Editing a nanobody against a Paenibacillus alvei transglycosylase

The starting design is a 118-residue nanobody that sits across a largely helical face of a transglycosylase from Paenibacillus alvei, touching it with all three CDRs. The target sequence may be just one domain of the protein. Every structure here is a model, and every verdict on binding comes from a prediction about the interface, with nothing measured.

Target sequence: MNCTCNQCKHEFDIDVQSRVLFDDVEEMYFTCPKCSEHYRVTVSNTDIRKKIKQIQKATADGNVNRMKKLKKQVNKMVEDLKEEVKNHG

Starting nanobody: EVQLQASGGGLVQPGGSLRLSCAASGITSGIAFTSWYRQAPGKQREVVATIDDDGDANYQDSVEGRFTISRDMAKNTVYLQMNSLKPEDTAVYFCNAMVLRGGLRDYWGQGTQVTVSS

The predicted pose of the binder on its target:
């Protein structure tokens, strides 16, 4: 996967890495190899990952309403986690 | 961005076998689970099977025991092995990836036609 760095305009192949930020919070990210600009792909924690397994089950059951409700809950959880990550440091 | 390419459809006789492939490209990190759906003419699209990052699979009752979903992590590809095919399995098959990207988003591949006919 190729992209252009927003900061220095270097073209590179994306290499996604992951790290634990704190507690059970994980970040997936990549960096520009030329200027080291950091690009966040996503954050998650154990509760988010657990809820996503519930979405898989609802999907497999064909329960569209439950799947939509659970997706809404996860999206809220991710927004709350993003705020927690911003305030943690 | 995640891009999905489904392939492997075809025409087979009842009792035959096909293997479908769903190759993912782009930023494929954060795919939580992948699903195969199918849509027969005049019917609503329905889930067939799902598989997550832990390898946990779920199947629709009508295909359990006949279909197997699997994945090759190195190739970013999910397979649907379809055995003992029946005319009622005739449909366009689609793959879908549920991806965590600042929120949950799903991505669809183009369909591949499976036709089971004598």
């Amino acid at each position: 996967m190729n992209c252009t760095c927003n900061q220095c305009k270097h073209e590179f192949d994306i290499d996604v890495q992951s790290r634990v930020l704190f507690d059970d919070v994980e970040e997936m990210y990549f960096t520009c190899p030329k200027c080291s600009e950091h690009y966040r792909v996503t954050v998650s924690n154990t509760d988010i990952r657990k809820k996503i397994k519930q979405i898989q089950k609802a999907t497999a059951d064909g329960n569209v309403n439950r799947m939509k409700k659970l997706k809404k809950q996860v999206n809220k959880m991710v927004e709350d986690l993003k705020e927690e990550v911003k305030n943690h440091g | 961005e995640v891009q999905l390419q489904a392939s492997g459809g075809g025409l087979v006789q009842p009792g035959g076998s096909l293997r479908l492939s769903c190759a993912a490209s782009g930023i494929t990190s954060g795919i939580a689970f992948t699903s195969w759906y199918r849509q027969a003419p005049g019917k609503q699209r329905e889930v067939v099977a799902t598989i997550d990052d832990d390898g946990d699979a779920n199947y629709q009752d009508s295909v359990e025991g006949r279909f197997t979903i699997s994945r090759d992590m190195a190739k970013n590809t999910v397979y649907l092995q379809m055995n003992s095919l029946k005319p009622e399995d005739t449909a366009v098959y689609f793959c879908n990836a549920m991806v965590l990207r600042g929120g949950l988003r799903d991505y669809w591949g183009q369909g591949t036609q499976v036709t089971v006919s004598s």

Numbering runs sequentially along each chain, without an antibody scheme. In the middle of the interface, CDR1's F33 rests on target helix residues I52, I55, Q56 and T59. CDR2 follows that helix, with T50 hydrogen bonding to target Q56, and D52 and D54 forming salt bridges with target K53. In CDR3, L104 nestles among target I52, K71 and V74, while R101 leans on strand residue V41 of the target. Each round edits the working design, meaning the best nanobody so far, and is judged against it.

Round 1 tries F33→W, and computed binding goes down sharply. Tryptophan still touches target I52, I55 and Q56 but loses T59. Binder D56 also loses its backbone hydrogen bond to target Q56, though binder D53 gains a salt bridge to target K53. The larger ring probably fits the helix less well and shifts CDR2. Phenylalanine stays.

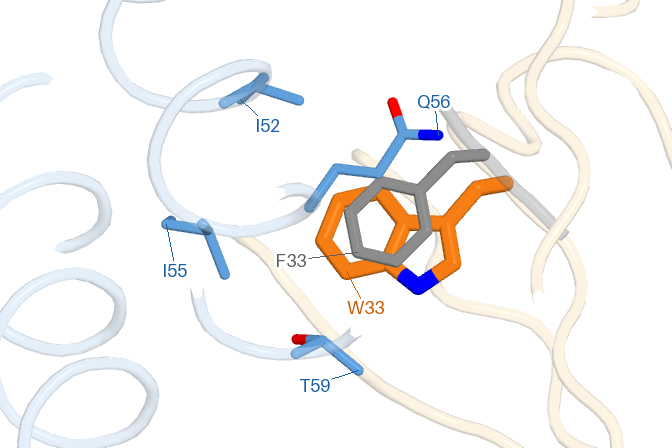
F33→W, with the old side chain in gray, the new one in orange, and target I52, I55, Q56 and T59 in blue. Each close-up shows one of several predicted models, with close polar atoms joined by dashes; the text follows the consensus of the predictions, so the two can differ.

With R101→G in round 2, computed binding goes up. The arginine lay against target V41, whereas glycine makes a backbone hydrogen bond to target T42. Shedding a long side chain plausibly lets this flexible stretch of CDR3 bring its main chain up to the strand. The edit joins the working design.

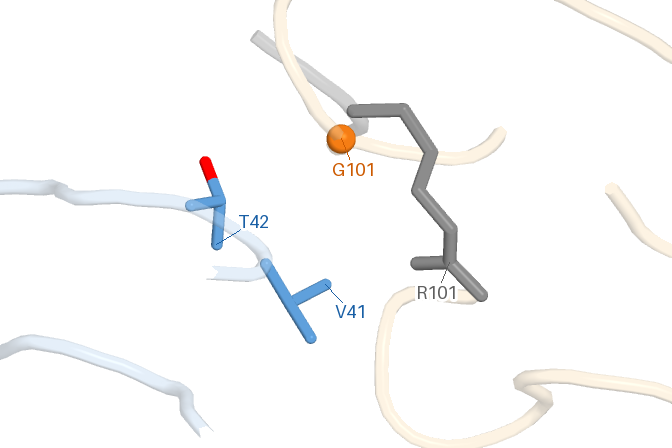
R101→G beside target V41 and T42.

Round 3 combines G26→M/S29→Y/D54→Y, and computed binding falls. In CDR1, methionine settles against target M1, which glycine only grazed, and Y29 keeps serine's contact with target V16. In CDR2, Y54 gives up the salt bridge to target K53 and finds no steady partner, while binder D52 comes away from target Q56. The lost charge pair is a reasonable suspect, but it is not tested alone. None of these edits is kept.

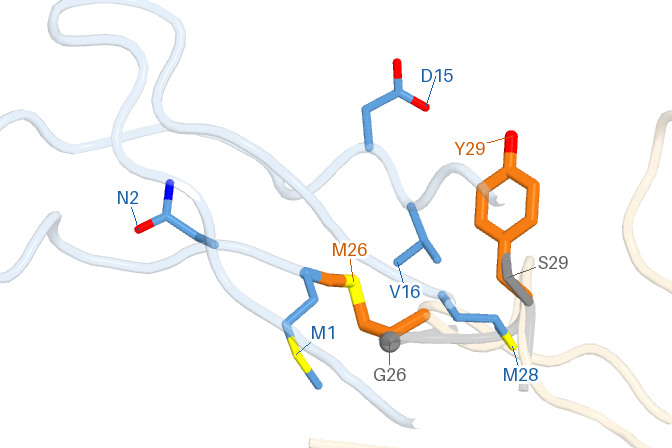
S29→Y and G26→M near target M1, N2, D15, V16 and M28.

N58→L, in round 4, leaves computed binding about level. Asparagine touched target A60, and leucine reaches target Q56 and K57 as well. The extra contact brings no clear gain, perhaps because those polar neighbours offer leucine little burial. The working design retains N58.

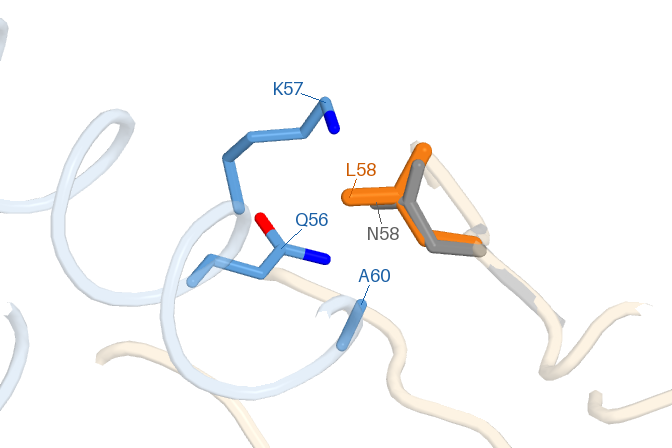
N58→L against target Q56, K57 and A60.

Round 5 makes I51→H/D52→T/N58→Y, and computed binding hardly moves. Binder position 51 had little contact to lose, and Y58 rests on target A60 as asparagine did. T52 still touches target Q56 but cannot form the salt bridge to K53. Binder F33 also slips off target I52, and framework V47 off target T59 and A60. The contacts do not explain why these losses cost so little. The edits are left out.

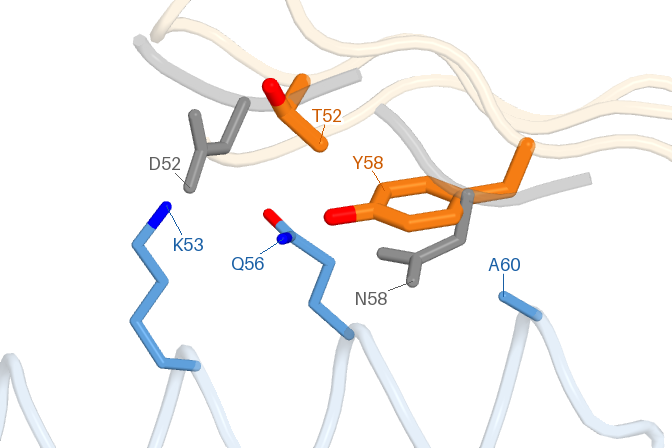
N58→Y and D52→T with target K53, Q56 and A60.

After S29→A in round 6, computed binding is essentially unchanged. Alanine touches target V16 just as serine did, suggesting that the hydroxyl contributes little. Over in CDR3, M98 loses contact with target K71 and L100 with target T42, at no evident cost. Serine remains.

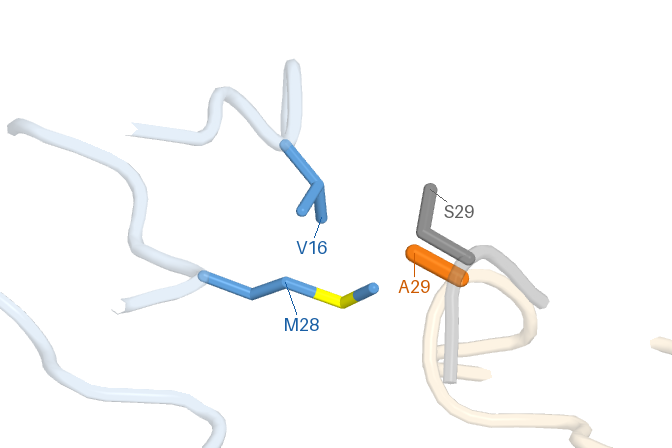
S29→A near target V16 and M28.

Round 7 tests L104→S, and computed binding drops steeply. Serine keeps the backbone hydrogen bond to target N75 and adds another hydrogen bond there, but leucine's packing against target I52, K71 and V74 is gone. Binder L100 and G101 also let go of target T42, and F33 of target I52. Leucine seems to be a hydrophobic anchor for the loop, which a small polar group cannot replace, and it stays.

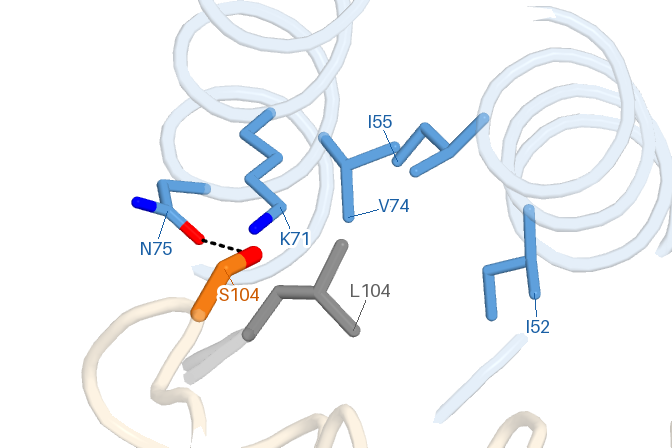
L104→S among target I52, I55, K71, V74 and N75.

In round 8, F33→S sends computed binding far down. Of the helix patch that the ring covered, serine reaches only target Q56. Binder T50 and D56 lose their hydrogen bonds to that glutamine, although A32 gains one through its backbone. Taken with the tryptophan result, this suggests a site matched to the size and shape of phenylalanine. The edit is discarded.

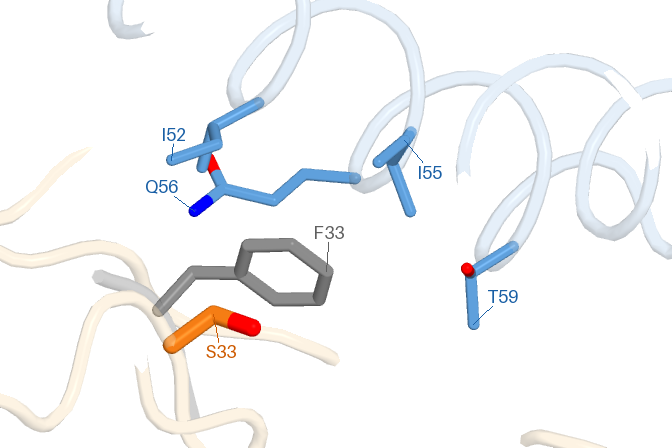
F33→S facing target I52, I55, Q56 and T59.

Round 9 brings D56→T/L100→S/L104→I, with a large fall in computed binding. In the working design, binder D56 has a salt bridge to target K53; threonine loses it while keeping the backbone bond to target Q56. S100 only brushes target T42, where leucine made firm contact. I104 holds target K71, V74 and N75 but misses I52, possibly because it branches closer to the backbone than leucine. Any of these could contribute, and none carries forward.

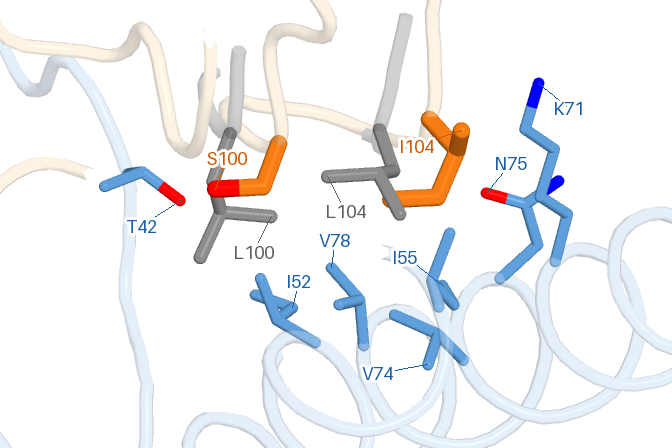
L104→I and L100→S with target T42, I52, I55, K71, V74, N75 and V78.

For I51→Y/G101→Y/L104→D in round 10, computed binding goes down heavily. The prediction yields no reliable placement of the nanobody, so there are no new contacts to read. A charge in leucine's hydrophobic site and a bulky ring where glycine approached target T42 are both plausible problems, but that is inference from the earlier structure. The working design is unchanged.

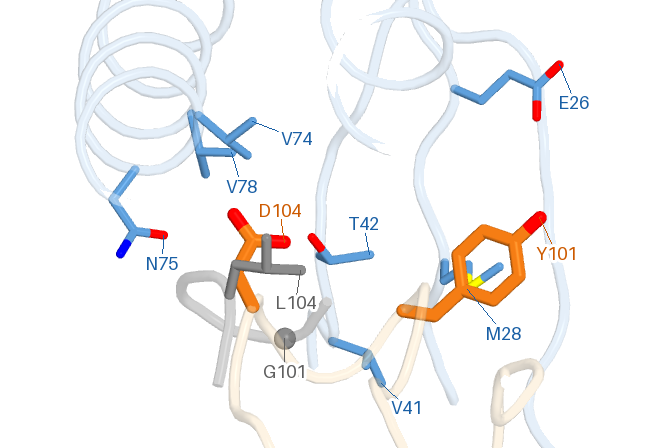
L104→D and G101→Y laid onto the earlier design's pose, near target E26, M28, V41, T42, V74, N75 and V78.

Round 11 tries T50→V/D52→I/L104→V, and computed binding ends up much lower. V50 lacks the hydroxyl for hydrogen bonding to target Q56. The new isoleucine cannot pair with target K53, and binder D54 loses its salt bridge too. The shorter V104 touches target K71 and V74 but falls short of I52. Polar and hydrophobic contacts suffer together, so the blame cannot be assigned. The set is dropped.

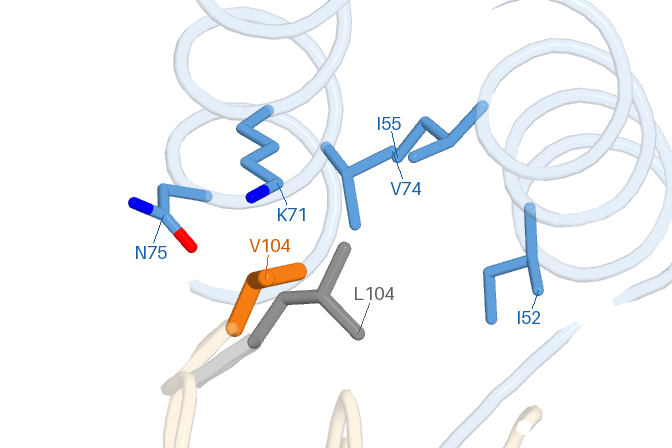
L104→V among target I52, I55, K71, V74 and N75.

G26→A/F33→L/D54→N, in round 12, takes computed binding down a long way. A26 merely skims target M1, as glycine did. Like serine before it, L33 retains only target Q56, and neutral N54 loses the pairing with target K53. Binder L104 also leaves target I52. Hydrophobicity alone seems insufficient at position 33, although the lost charge may share the cost. These edits are set aside.

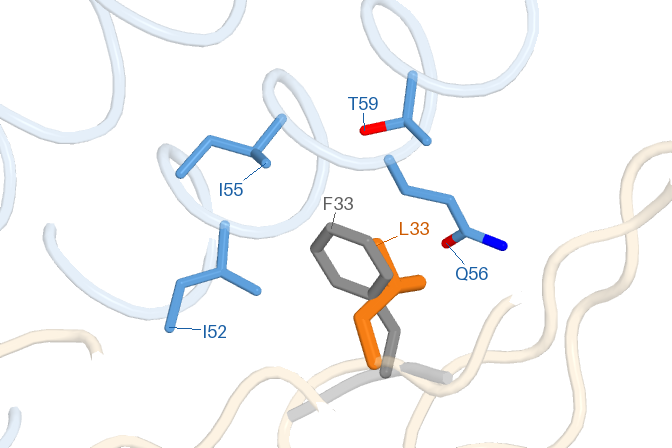
F33→L facing target I52, I55, Q56 and T59.

Round 13 introduces A32→L/I51→K/G101→Q, and computed binding plunges. L32 makes fuller contact with target I52 than alanine did, while binder L104 loses its hold there. K51, like isoleucine, scarcely reaches target Q56. Q101 trades the backbone bond to target T42 for contact with V41, much like the original arginine. That fits a preference for glycine at 101, though crowding by L32 could also matter. Nothing is adopted.

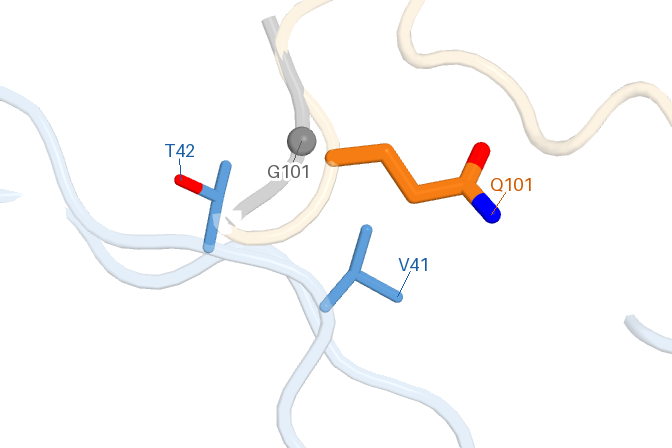
G101→Q beside target V41 and T42.

With G102→T in round 14, computed binding holds roughly steady. Both residues make a backbone hydrogen bond to target K82, so this position apparently has room for a side chain, though threonine adds no new contact. The working design keeps glycine.

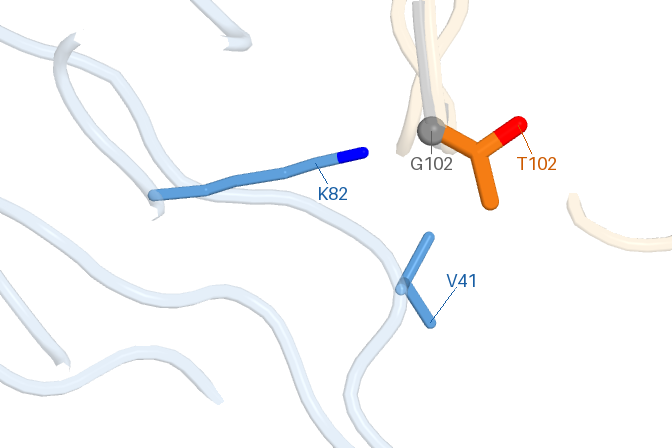
G102→T near target V41 and K82.

Round 15 combines A32→R/G102→D/G103→R, and computed binding rises. R32 lies against target I52 and R103 against target N75, where the smaller residues hardly reached. D102 keeps the backbone bond to target K82, adds a salt bridge with it, and forms a main-chain hydrogen bond with the backbone of target V41. It also sits near the like charge of target E79, a likely penalty that the gains appear to outweigh. No single edit can take the credit, and all three enter the working design.

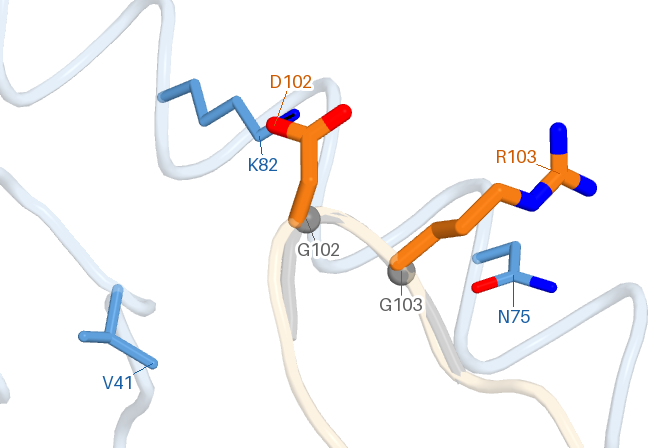
G102→D and G103→R with target V41, N75 and K82.

In round 16, G30→F/D52→W/M98→W drives computed binding sharply down. Each aromatic touches more of the target than its predecessor: F30 reaches target V16, M28 and V41, W52 covers target I52, K53 and Q56, and W98 meets target I55, M67 and K71. However, the salt bridges from binder positions 52 and 54 to target K53 disappear, as does the backbone bond between D102 and target V41. The added bulk may push the loops out of register. The edits are not kept.

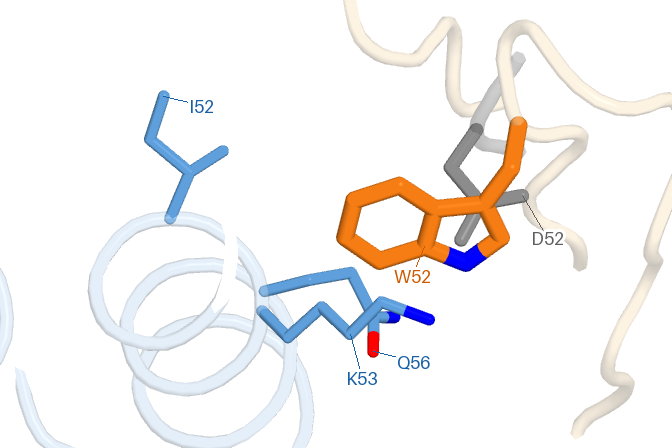
D52→W against target I52, K53 and Q56.

The best design overall comes from round 15 and carries A32→R/R101→G/G102→D/G103→R. Its computed binding is far above that of the start, and its interface is predicted with confidence.

Final nanobody: EVQLQASGGGLVQPGGSLRLSCAASGITSGIRFTSWYRQAPGKQREVVATIDDDGDANYQDSVEGRFTISRDMAKNTVYLQMNSLKPEDTAVYFCNAMVLGDRLRDYWGQGTQVTVSS

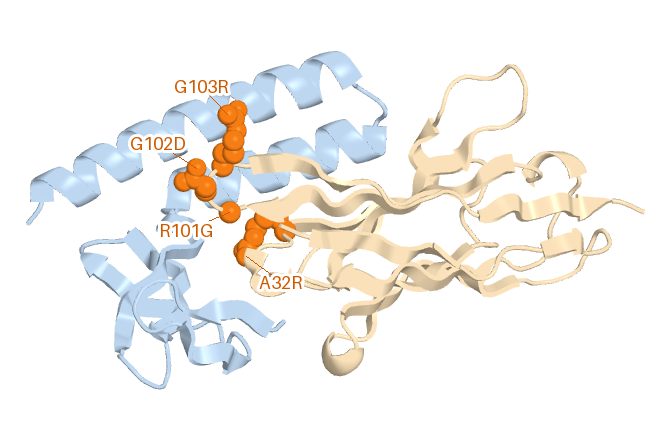
The final complex, with the target in pale blue, the binder in pale orange, and side chains that differ from the start as orange spheres.

For this target, the predictions favor two hydrophobic anchors on the binder: phenylalanine at 33, spanning target I52, I55, Q56 and T59, and leucine at 104, reaching target I52, K71 and V74. Every variant replacing either has much lower computed binding, although only W and S at 33 and S at 104 are tested alone. They also favor glycine at 101, with its backbone bond to target T42, and, as a group, arginines at 32 and 103 with an aspartate at 102 facing target K82.

In CDR2, the predictions lean toward a hydrogen-bonding T50 beside target Q56 and acidic residues near target K53. Computed binding falls whenever the D54 salt bridge is lost, always among other changes, while one variant loses the D52 bridge with little effect. Binder positions 29 and 58 tolerate some change without clear gain. The things to avoid are resizing the anchors or making them polar, putting a large side chain at 101, and adding bulky aromatics at the expense of salt bridges and backbone hydrogen bonds.